# Swaps in a minibinder against an rRNA methyltransferase

The target is 23S rRNA (cytidine1920-2'-O)/16S rRNA (cytidine1409-2'-O)-methyltransferase.

Target sequence: MAKQRLDTLLVEQGLCPSRQLAQRLIRAGEVKIDQQVIDKPGTLIATDAVIVLKQKPPYVSRGGEKLARALKIFNVQPKGKICLDGGISTGGFTDCLLQAEAKQVYGVDVGYGQVAWKIRQDPRVVLRERTNIRHLTPEDLYAVAAESATNEARKMPTLGVMDVSFISLVKVLPAFWSLLAHPREVVLLVKPQFEVGRDKIGKKGVVRDPKDQAIAILQVTQAAAQLGWHYRGLTWSETVGPAGNIEYLLWLCSDQKTQAYPELSELCEVTQAARQALSK

Starting binder sequence: SIKEILEKQLELMEKLLKAKREGNDKEFEKLKLEYLEKMRELFFAIQRKDEKLQAINVVAEKVFSEYPEKFEEEAPKIIKALEEAIKEL

A model of the two together, with the target as the first chain:
């Protein structure tokens, strides 16, 4: 009888995308064999064993959990909407939108074919890889969809989500505005380290001061206001970036007659709360 | 120079892949911090203008932050992209 480590077997059976994730699930008690939890990744298991996960990973990447939390906090409903994902990567944000029953998702990414197969094969997804959204026009993106041989009216997305790195959102927002239609509801992942000047970044690449983080967010909201967006809310990601930077989810919409952008003190309250929450 | 930064990133990514395959977690974390520093140097050196070079940083950052479990699968792709970028300079 052939036997294999449980962590390797999870990957070989397609239950997990990697051994590292398998090990975490196993140690967390999420894996059962014969209705018994096995919590040691190195346990030798028959290769024909029936393995059951107590709970599947919710999204193709952890980015989906960031968006899901923000959508819940903001009460933003993707159901039935045409959406734009401005930094699709493996597809975590898109997966979140699809599971929330979005009608269609246009996905743009600068990357090199990292989109998960599940997302790539979903008929609701229109994908543009190796593409910087900054330079994309509605004709470039939506003409491809029109070539699907349907006479359905081309409808631009009304809900946008964006997770970009190594570029300021201020540089991307004009293109994002032109790619969306009224009410241009958006949830943007703000990464302060890409918004501030070099002098605000510590030796390890972290923007540590909650006030500097709030100033970075304010600059994004002010740039968005000049385009026509209005501030709706701010929360933080429970997962930090690889260098340890706190990331924020910013909710904007052009449909509401609310304040155009918040006061710095309002943003500071959120960035201080995020530091307290993530230091525990 | 930009070329020197890319050459260092290539060296570091090759060392990262070796450390991951050998299970040397301490060396991997040390090299990851060095790579993140070079990503920041590249970001500022190209003044946010060269989208192709920034795409390499974007992929690496996402691997480190969003799906580190795929590092062994993704690192060779990053190495290839760095090699191609260096040749074009």
């Amino acid at each position: 009888m052939a036997k294999q480590r449980l962590d390797t077997l999870l990957v070989e059976q397609g239950l997990c995308p990697s051994r590292q994730l398998a090990q975490r699930l196993i140690r967390a008690g999420e894996v059962k064999i014969d209705q018994q939890v096995i919590d040691k990744p190195g346990t030798l298991i028959a290769t024909d064993a029936v393995i059951v996960l107590k709970q599947k990973p919710p999204y193709v990447s952890r980015g989906g959990e960031k968006l899901a939390r923000a959508l819940k906090i903001f009460n933003v409903q993707p159901k039935g909407k045409i959406c734009l994902d401005g930094g699709i990567s493996t597809g975590g944000f898109t997966d979140c939108l699809l599971q929330a029953e979005a009608k269609q998702v246009y996905g743009v990414d600068v990357g090199y074919g990292q989109v998960a197969w599940k997302i790539r094969q979903d008929p609701r997804v229109v994908l543009r890889e190796r593409t910087n959204i900054r330079h994309l026009t509605p004709e470039d993106l939506y003409a491809v969809a029109a070539e699907s041989a349907t006479n359905e009216a081309r409808k631009m997305p009304t809900l946008g989500v964006m997770d970009v790195s190594f570029i300021s959102l201020v540089k991307v927002l004009p293109a994002f505005w032109s790619l969306l239609a009224h009410p241009r509801e958006v949830v943007l992942l703000v990464k302060p380290q890409f918004e501030v000047g070099r002098d605000k970044i510590g030796k390890k690449g972290v923007v540590r001061d909650p006030k500097d983080q709030a100033i970075a967010i304010l600059q994004v909201t002010q740039a968005a206001a000049q385009l026509g967006w209005h501030y709706r809310g701010l929360t933080w990601s429970e997962t930090v970036g690889p260098a340890g930077n706190i990331e924020y989810l910013l909710w904007l919409c052009s449909d509401q007659k609310t304040q155009a952008y918040p006061e710095l003190s309002e943003l500071c309250e959120v960035t201080q709360a995020a530091r307290q929450a993530l230091s525990k | 120079s930009i070329k020197e930064i890319l050459e260092k990133q290539l060296e570091l990514m090759e060392k990262l892949l070796k450390a991951k395959r050998e299970g040397n977690d301490k060396e991997f974390e040390k090299l990851k911090l060095e790579y993140l520093e070079k990503m920041r140097e590249l970001f500022f050196a190209i003044q946010r203008k060269d989208e192709k070079l920034q795409a390499i940083n974007v992929v690496a950052e996402k691997v480190f932050s969003e799906y580190p479990e795929k590092f062994e699968e993704e690192a060779p792709k990053i190495i290839k992209a760095l090699e191609e970028a260096i040749k074009e300079l």

All structures and binding outcomes here are computed rather than measured.

## E51Q and V59N

Q: Do the binder swaps E51Q and V59N improve binding, or are they a liability?

A: Neither; they are predicted to be neutral. Both sit in helix 3. The uncharged Q51 still rests against target N132 but gives up the glutamate's hydrogen bond to target H135. Binder V59 packs against target Y112 and Q114, whereas the polar N59 only grazes target G111 and Q114. The lost contacts appear dispensable, and the starting design stays.

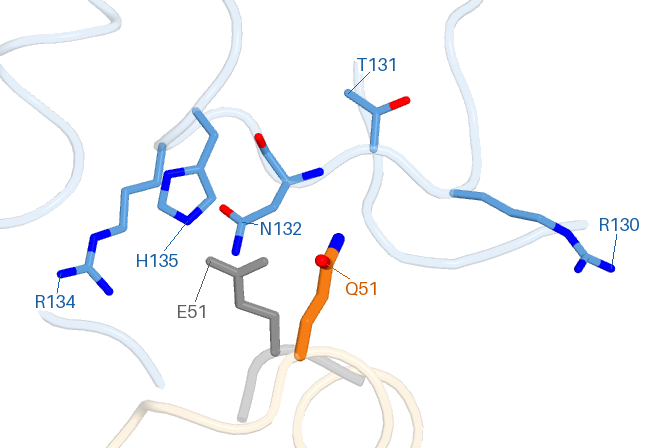
E51Q, with the old side chain in gray, the new one in orange and target residues including N132, R134 and H135 in blue. In every panel, a dashed line is a polar contact in that particular model; the text follows the consensus of the predictions, so the two can differ.

## R40L and E61L

Q: Tell me whether R40L with E61L affects how the binder binds the target.

A: It seems to: predicted binding weakens. In helix 2, binder R40 hydrogen-bonds to the backbone of target K203 and K204. In helix 3, binder E61 hydrogen-bonds to target S165 and lies against F166 and P242. Leucine side chains cannot make these bonds, which may explain the decline, but the mutant cannot be placed reliably on the target and neither swap can be blamed alone. Both are dropped.

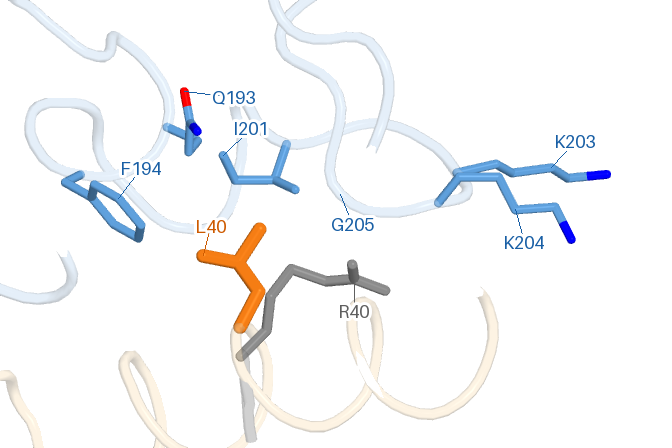
R40L beside target K203, K204 and G205.

## R48D

Q: Is the R48D mutant an improvement over the best design so far?

A: Yes, a large predicted improvement. Binder R48 lies in a loop and makes no lasting contact with the target, while D48 forms a salt bridge with target K171. With target R134 also nearby, the swap probably removes a positive charge from unfavorable surroundings as well as supplying a complementary one. R48D is carried forward.

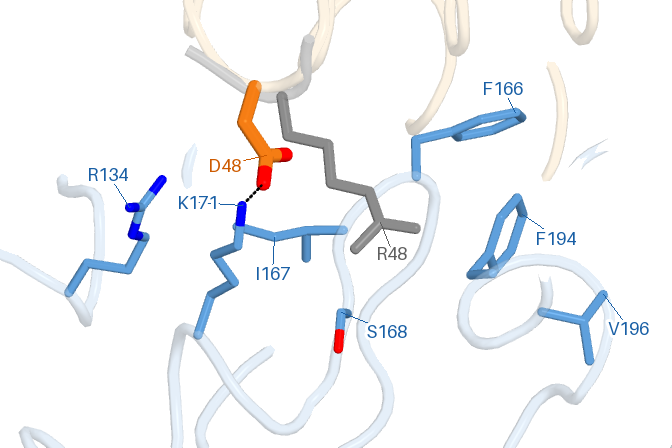
R48D near target R134, I167 and K171.

## E66L

Q: Could you help me understand the effect of E66L on how well the binder recognises the target?

A: Predicted recognition looks essentially the same. Binder E66, at the end of helix 3, hydrogen-bonds to target S61 but sits near the like-charged target D163. Leucine removes both the bond and the charge, and its backbone bonds to that of target R62. Binder K62 also trades its salt bridge with target D163 for hydrogen bonds to the target backbone. Gains and losses may cancel, and the swap is not kept.

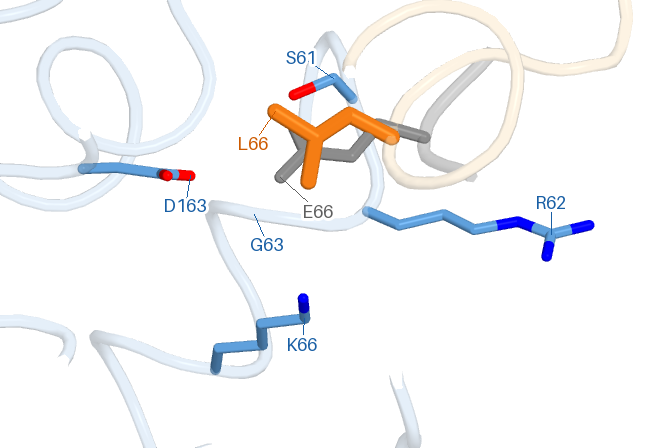
E66L alongside target S61, R62 and D163.

## M39A and E51D

Q: With M39A and E51D together, is binding increased, decreased or unchanged?

A: Increased, according to the prediction. In helix 2, binder A39 still touches target F166, as the methionine does. In helix 3, the shorter D51 keeps the hydrogen bonds to target N132 and H135 and adds a salt bridge with R134. The backbone of binder D48 now bonds to target R134, and binder Q54 to target N132. This richer polar network is a plausible cause, though neither swap is tested alone. Both are carried forward.

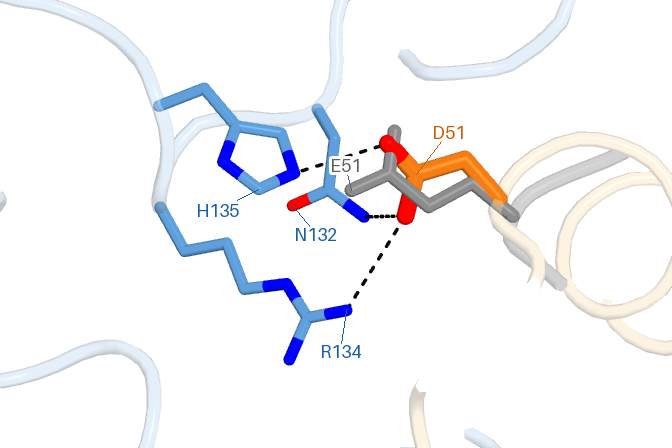
E51D with target N132, R134 and H135.

## D48L

Q: D48L would impair recognition of the target. True?

A: Not true; modelled recognition stays steady. Leucine in this binder loop loses the salt bridge with target K171, but packs against target I167 and K171 and keeps the backbone hydrogen bond to R134. Nonpolar contact can apparently stand in for the charge pair. The binder retains D48.

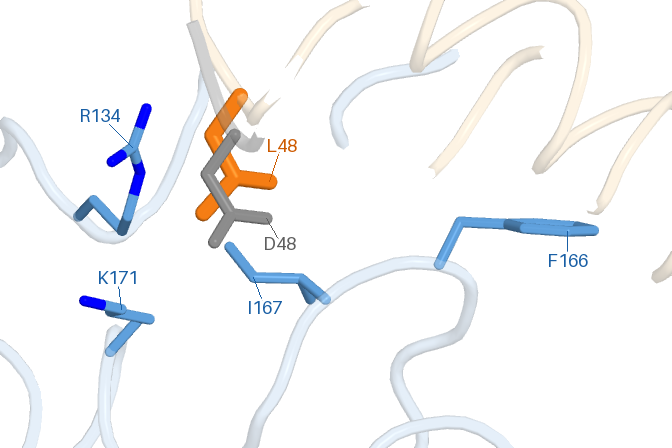
D48L next to target R134, I167 and K171.

## R40F and D51E

Q: Do R40F and D51E help binding, or hinder it?

A: Neither; the pair is computed to be neutral. Binder F40 gives up the arginine's hydrogen bond to the backbone of target K204 and lays its ring against target Q193, F194 and G205, which may compensate. Binder E51 preserves the aspartate's bonds to target N132 and H135 and its salt bridge with R134, so either acid can reach these partners. Neither swap is kept.

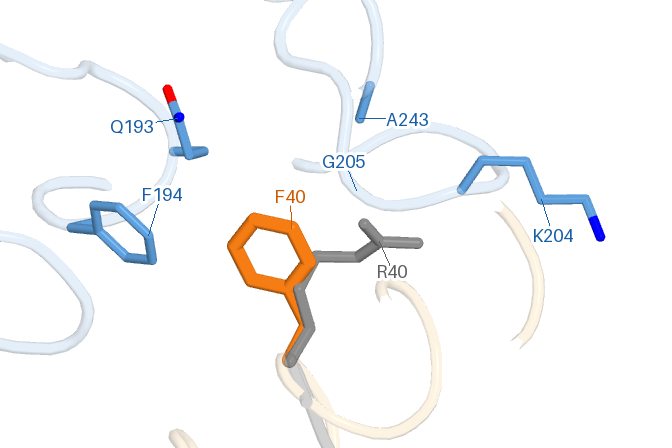
R40F among target Q193, F194, K204 and G205.

## S65E

Q: Does S65E affect how the binder binds the target?

A: It doesn't appear to in the prediction. Like the serine, binder E65 in helix 3 touches target P242. It gains a salt bridge with target K66 but also comes close to the negative target E247, so repulsion may offset attraction. The serine stays.

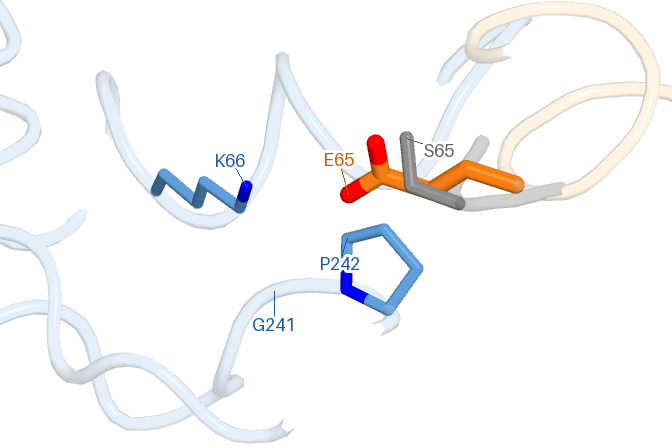
S65E near target K66, G241 and P242.

## E74D

Q: Does the E74D mutant improve on the best design so far?

A: No, its predicted binding is on par. Binder E74, in helix 4, only brushes target Q114, and the same holds for D74. Shortening an acid at the fringe of the interface seems to matter little, and the swap is set aside.

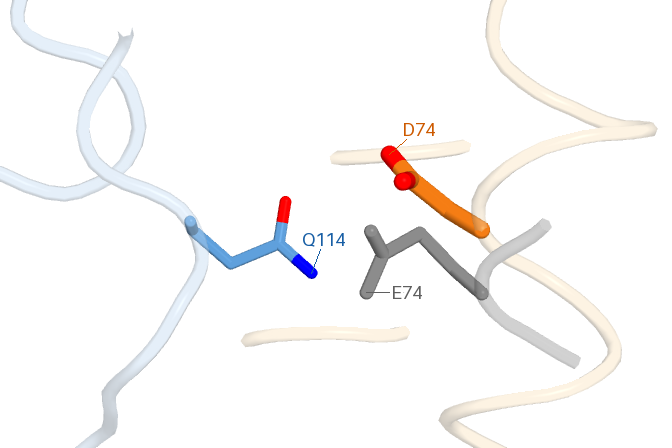
E74D with target Q114.

## Q54H

Q: What does Q54H do to the binder's recognition of the target?

A: Recognition is expected to stay much the same. Binder Q54, in helix 3, hydrogen-bonds to target N132 and the backbone of S165. Histidine loses these bonds, but its ring stays against target F166 and I167 and also reaches V110. The salt bridge from binder D51 to target R134 disappears too. Added packing, including binder F64 against target P242, may make up the difference. The glutamine is retained.

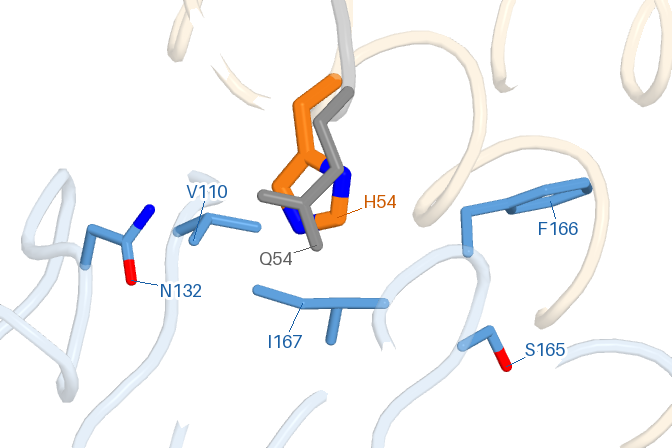
Q54H amid target V110, N132, S165, F166 and I167.

## D48R

Q: Classify the effect of D48R on binding as increased, decreased or unchanged.

A: Decreased, by a large predicted margin. Returning arginine to the binder loop removes the salt bridge with target K171 and the backbone hydrogen bond to target R134, leaving only a glancing contact with the latter. Since the uncharged leucine is tolerated, the likely problem is a positive charge between positive target residues. The binder keeps D48.

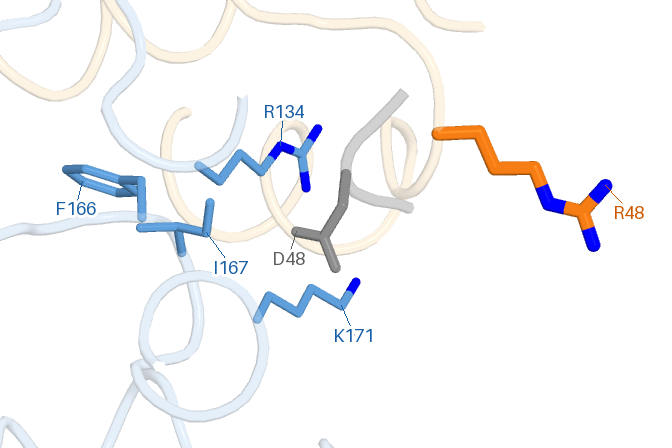
D48R beside target R134, I167 and K171.

## D48Y

Q: True or false: D48Y would impair recognition of the target?

A: False; predicted recognition holds steady. Like leucine, binder Y48 replaces the salt bridge with packing against target I167 and K171, while its backbone still bonds to target R134. A large ring fits here, which suggests that arginine's trouble is charge more than bulk. The aspartate stays.

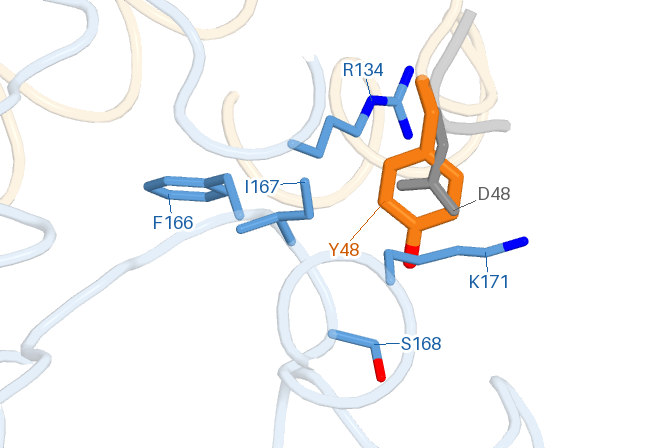
D48Y with target R134, I167, S168 and K171.

## E66D

Q: Does E66D improve binding, or is it a liability?

A: It improves predicted binding. The shorter acid at the end of helix 3 gives up the glutamate's hydrogen bond to target S61, and its backbone bonds to that of target R62. It remains near the like-charged target D163. Leucine makes the same backbone bond without a benefit, so the contacts do not fully explain the gain. E66D is carried forward.

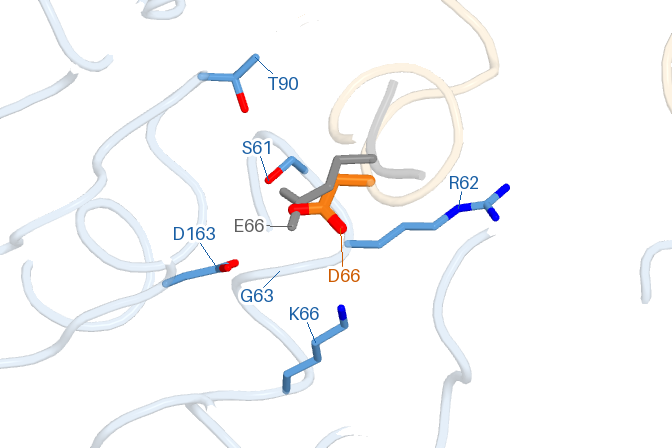
E66D near target S61, R62 and D163.

## L36V and Q54I

Q: Tell me whether the combination of L36V and Q54I affects binding.

A: It seems to: modelled binding weakens. Binder L36, in helix 2, packs against target P242 and A243, which the shorter valine scarcely reaches. Binder I54 lacks the glutamine's hydrogen bonds and only skims target N132, S165 and F166. Histidine loses those bonds at no evident cost but stays well packed, so looser packing at either swapped position may be responsible here. Both swaps are dropped.

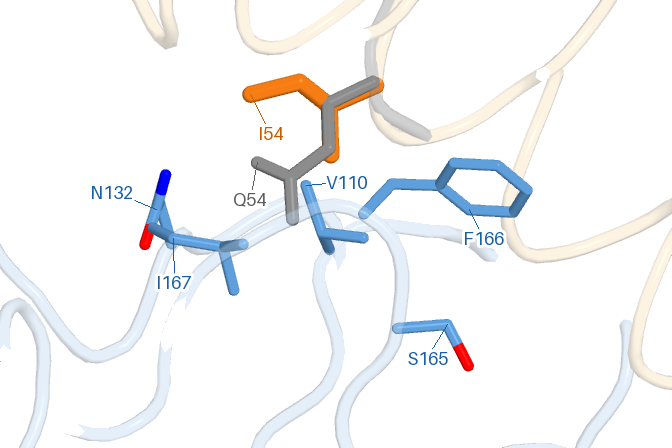
Q54I alongside target N132, S165 and F166.

## D48E

Q: Is the D48E mutant a step up from the best design so far?

A: No, it is predicted to be on par. Binder E48 keeps the salt bridge with target K171 and the backbone bond to target R134. Its extra length adds contact with target I167 and a hydrogen bond to the backbone of S168, with no evident benefit. Either acid seems to suit this loop, and D48 remains.

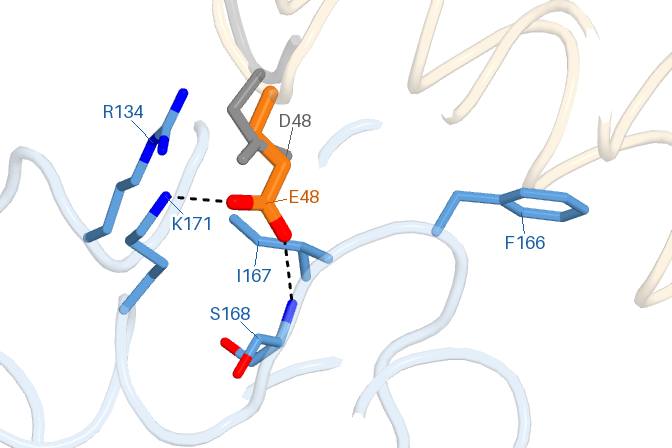
D48E next to target R134, I167, S168 and K171.

## F28Y

Q: Could you explain the effect of F28Y on recognition of the target?

A: Computed recognition is essentially unchanged. Neither phenylalanine nor tyrosine at this position in the binder's helix 2 makes a persistent contact with the target, so the added hydroxyl presumably has no partner there. The swap is not kept.

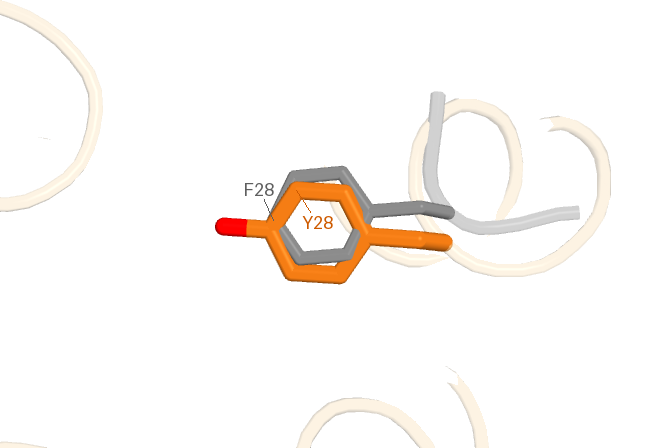
F28Y, with no target residue close enough to be drawn.

## A55K

Q: Does A55K leave binding increased, decreased or unchanged?

A: Decreased, in the prediction. Binder A55, in helix 3, sits against target V110. Lysine touches the same residue, but the neighboring binder Q54 loses its hydrogen bonds to target N132 and S165 and its contact with F166. A long, charged side chain probably fits poorly against this nonpolar spot and disturbs the packing around it. The alanine stays.

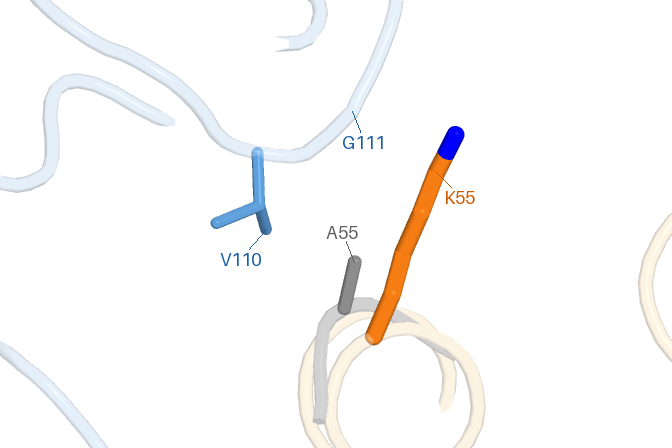
A55K beside target V110 and G111.

## The design with M39A, R48D, E51D and E66D

The best design overall carries M39A, R48D, E51D and E66D. It is predicted to bind far better than the start, and its interface is modelled with confidence.

Final binder sequence: SIKEILEKQLELMEKLLKAKREGNDKEFEKLKLEYLEKARELFFAIQDKDDKLQAINVVAEKVFSDYPEKFEEEAPKIIKALEEAIKEL

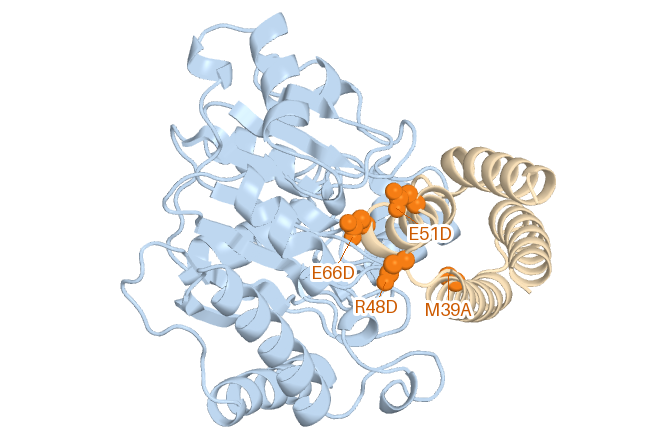
The whole final complex, with the target in pale blue, the binder in pale orange and the side chains that differ from the start as orange spheres.

## What this target wants from a binder

The predictions favor a binder whose helices 2 and 3 surround target F166, here through binder A39, F43, Q54, N57, V58 and E61. Around that center, binder F43 also meets target F194, binder F44 meets target R198 and I201, and binder L36, F64 and S65 cover target P242. Several of these positions are never varied, so their importance is inferred from contacts alone.

The clearest preference is at binder position 48, facing target R134 and K171. Aspartate, glutamate, leucine and tyrosine fare about equally, while arginine fares far worse. An acid at binder position 51 complements target N132, R134 and H135, although the gain with D51 is seen only together with A39. At binder position 66, aspartate is favored over glutamate, and at position 55 the small alanine is favored over lysine.

Besides arginine at 48 and lysine at 55, the predictions argue against replacing binder R40 and E61 together with leucine, or combining L36V with Q54I. They tolerate several exchanges of a polar bond for packing, provided the new side chain still sits against the target.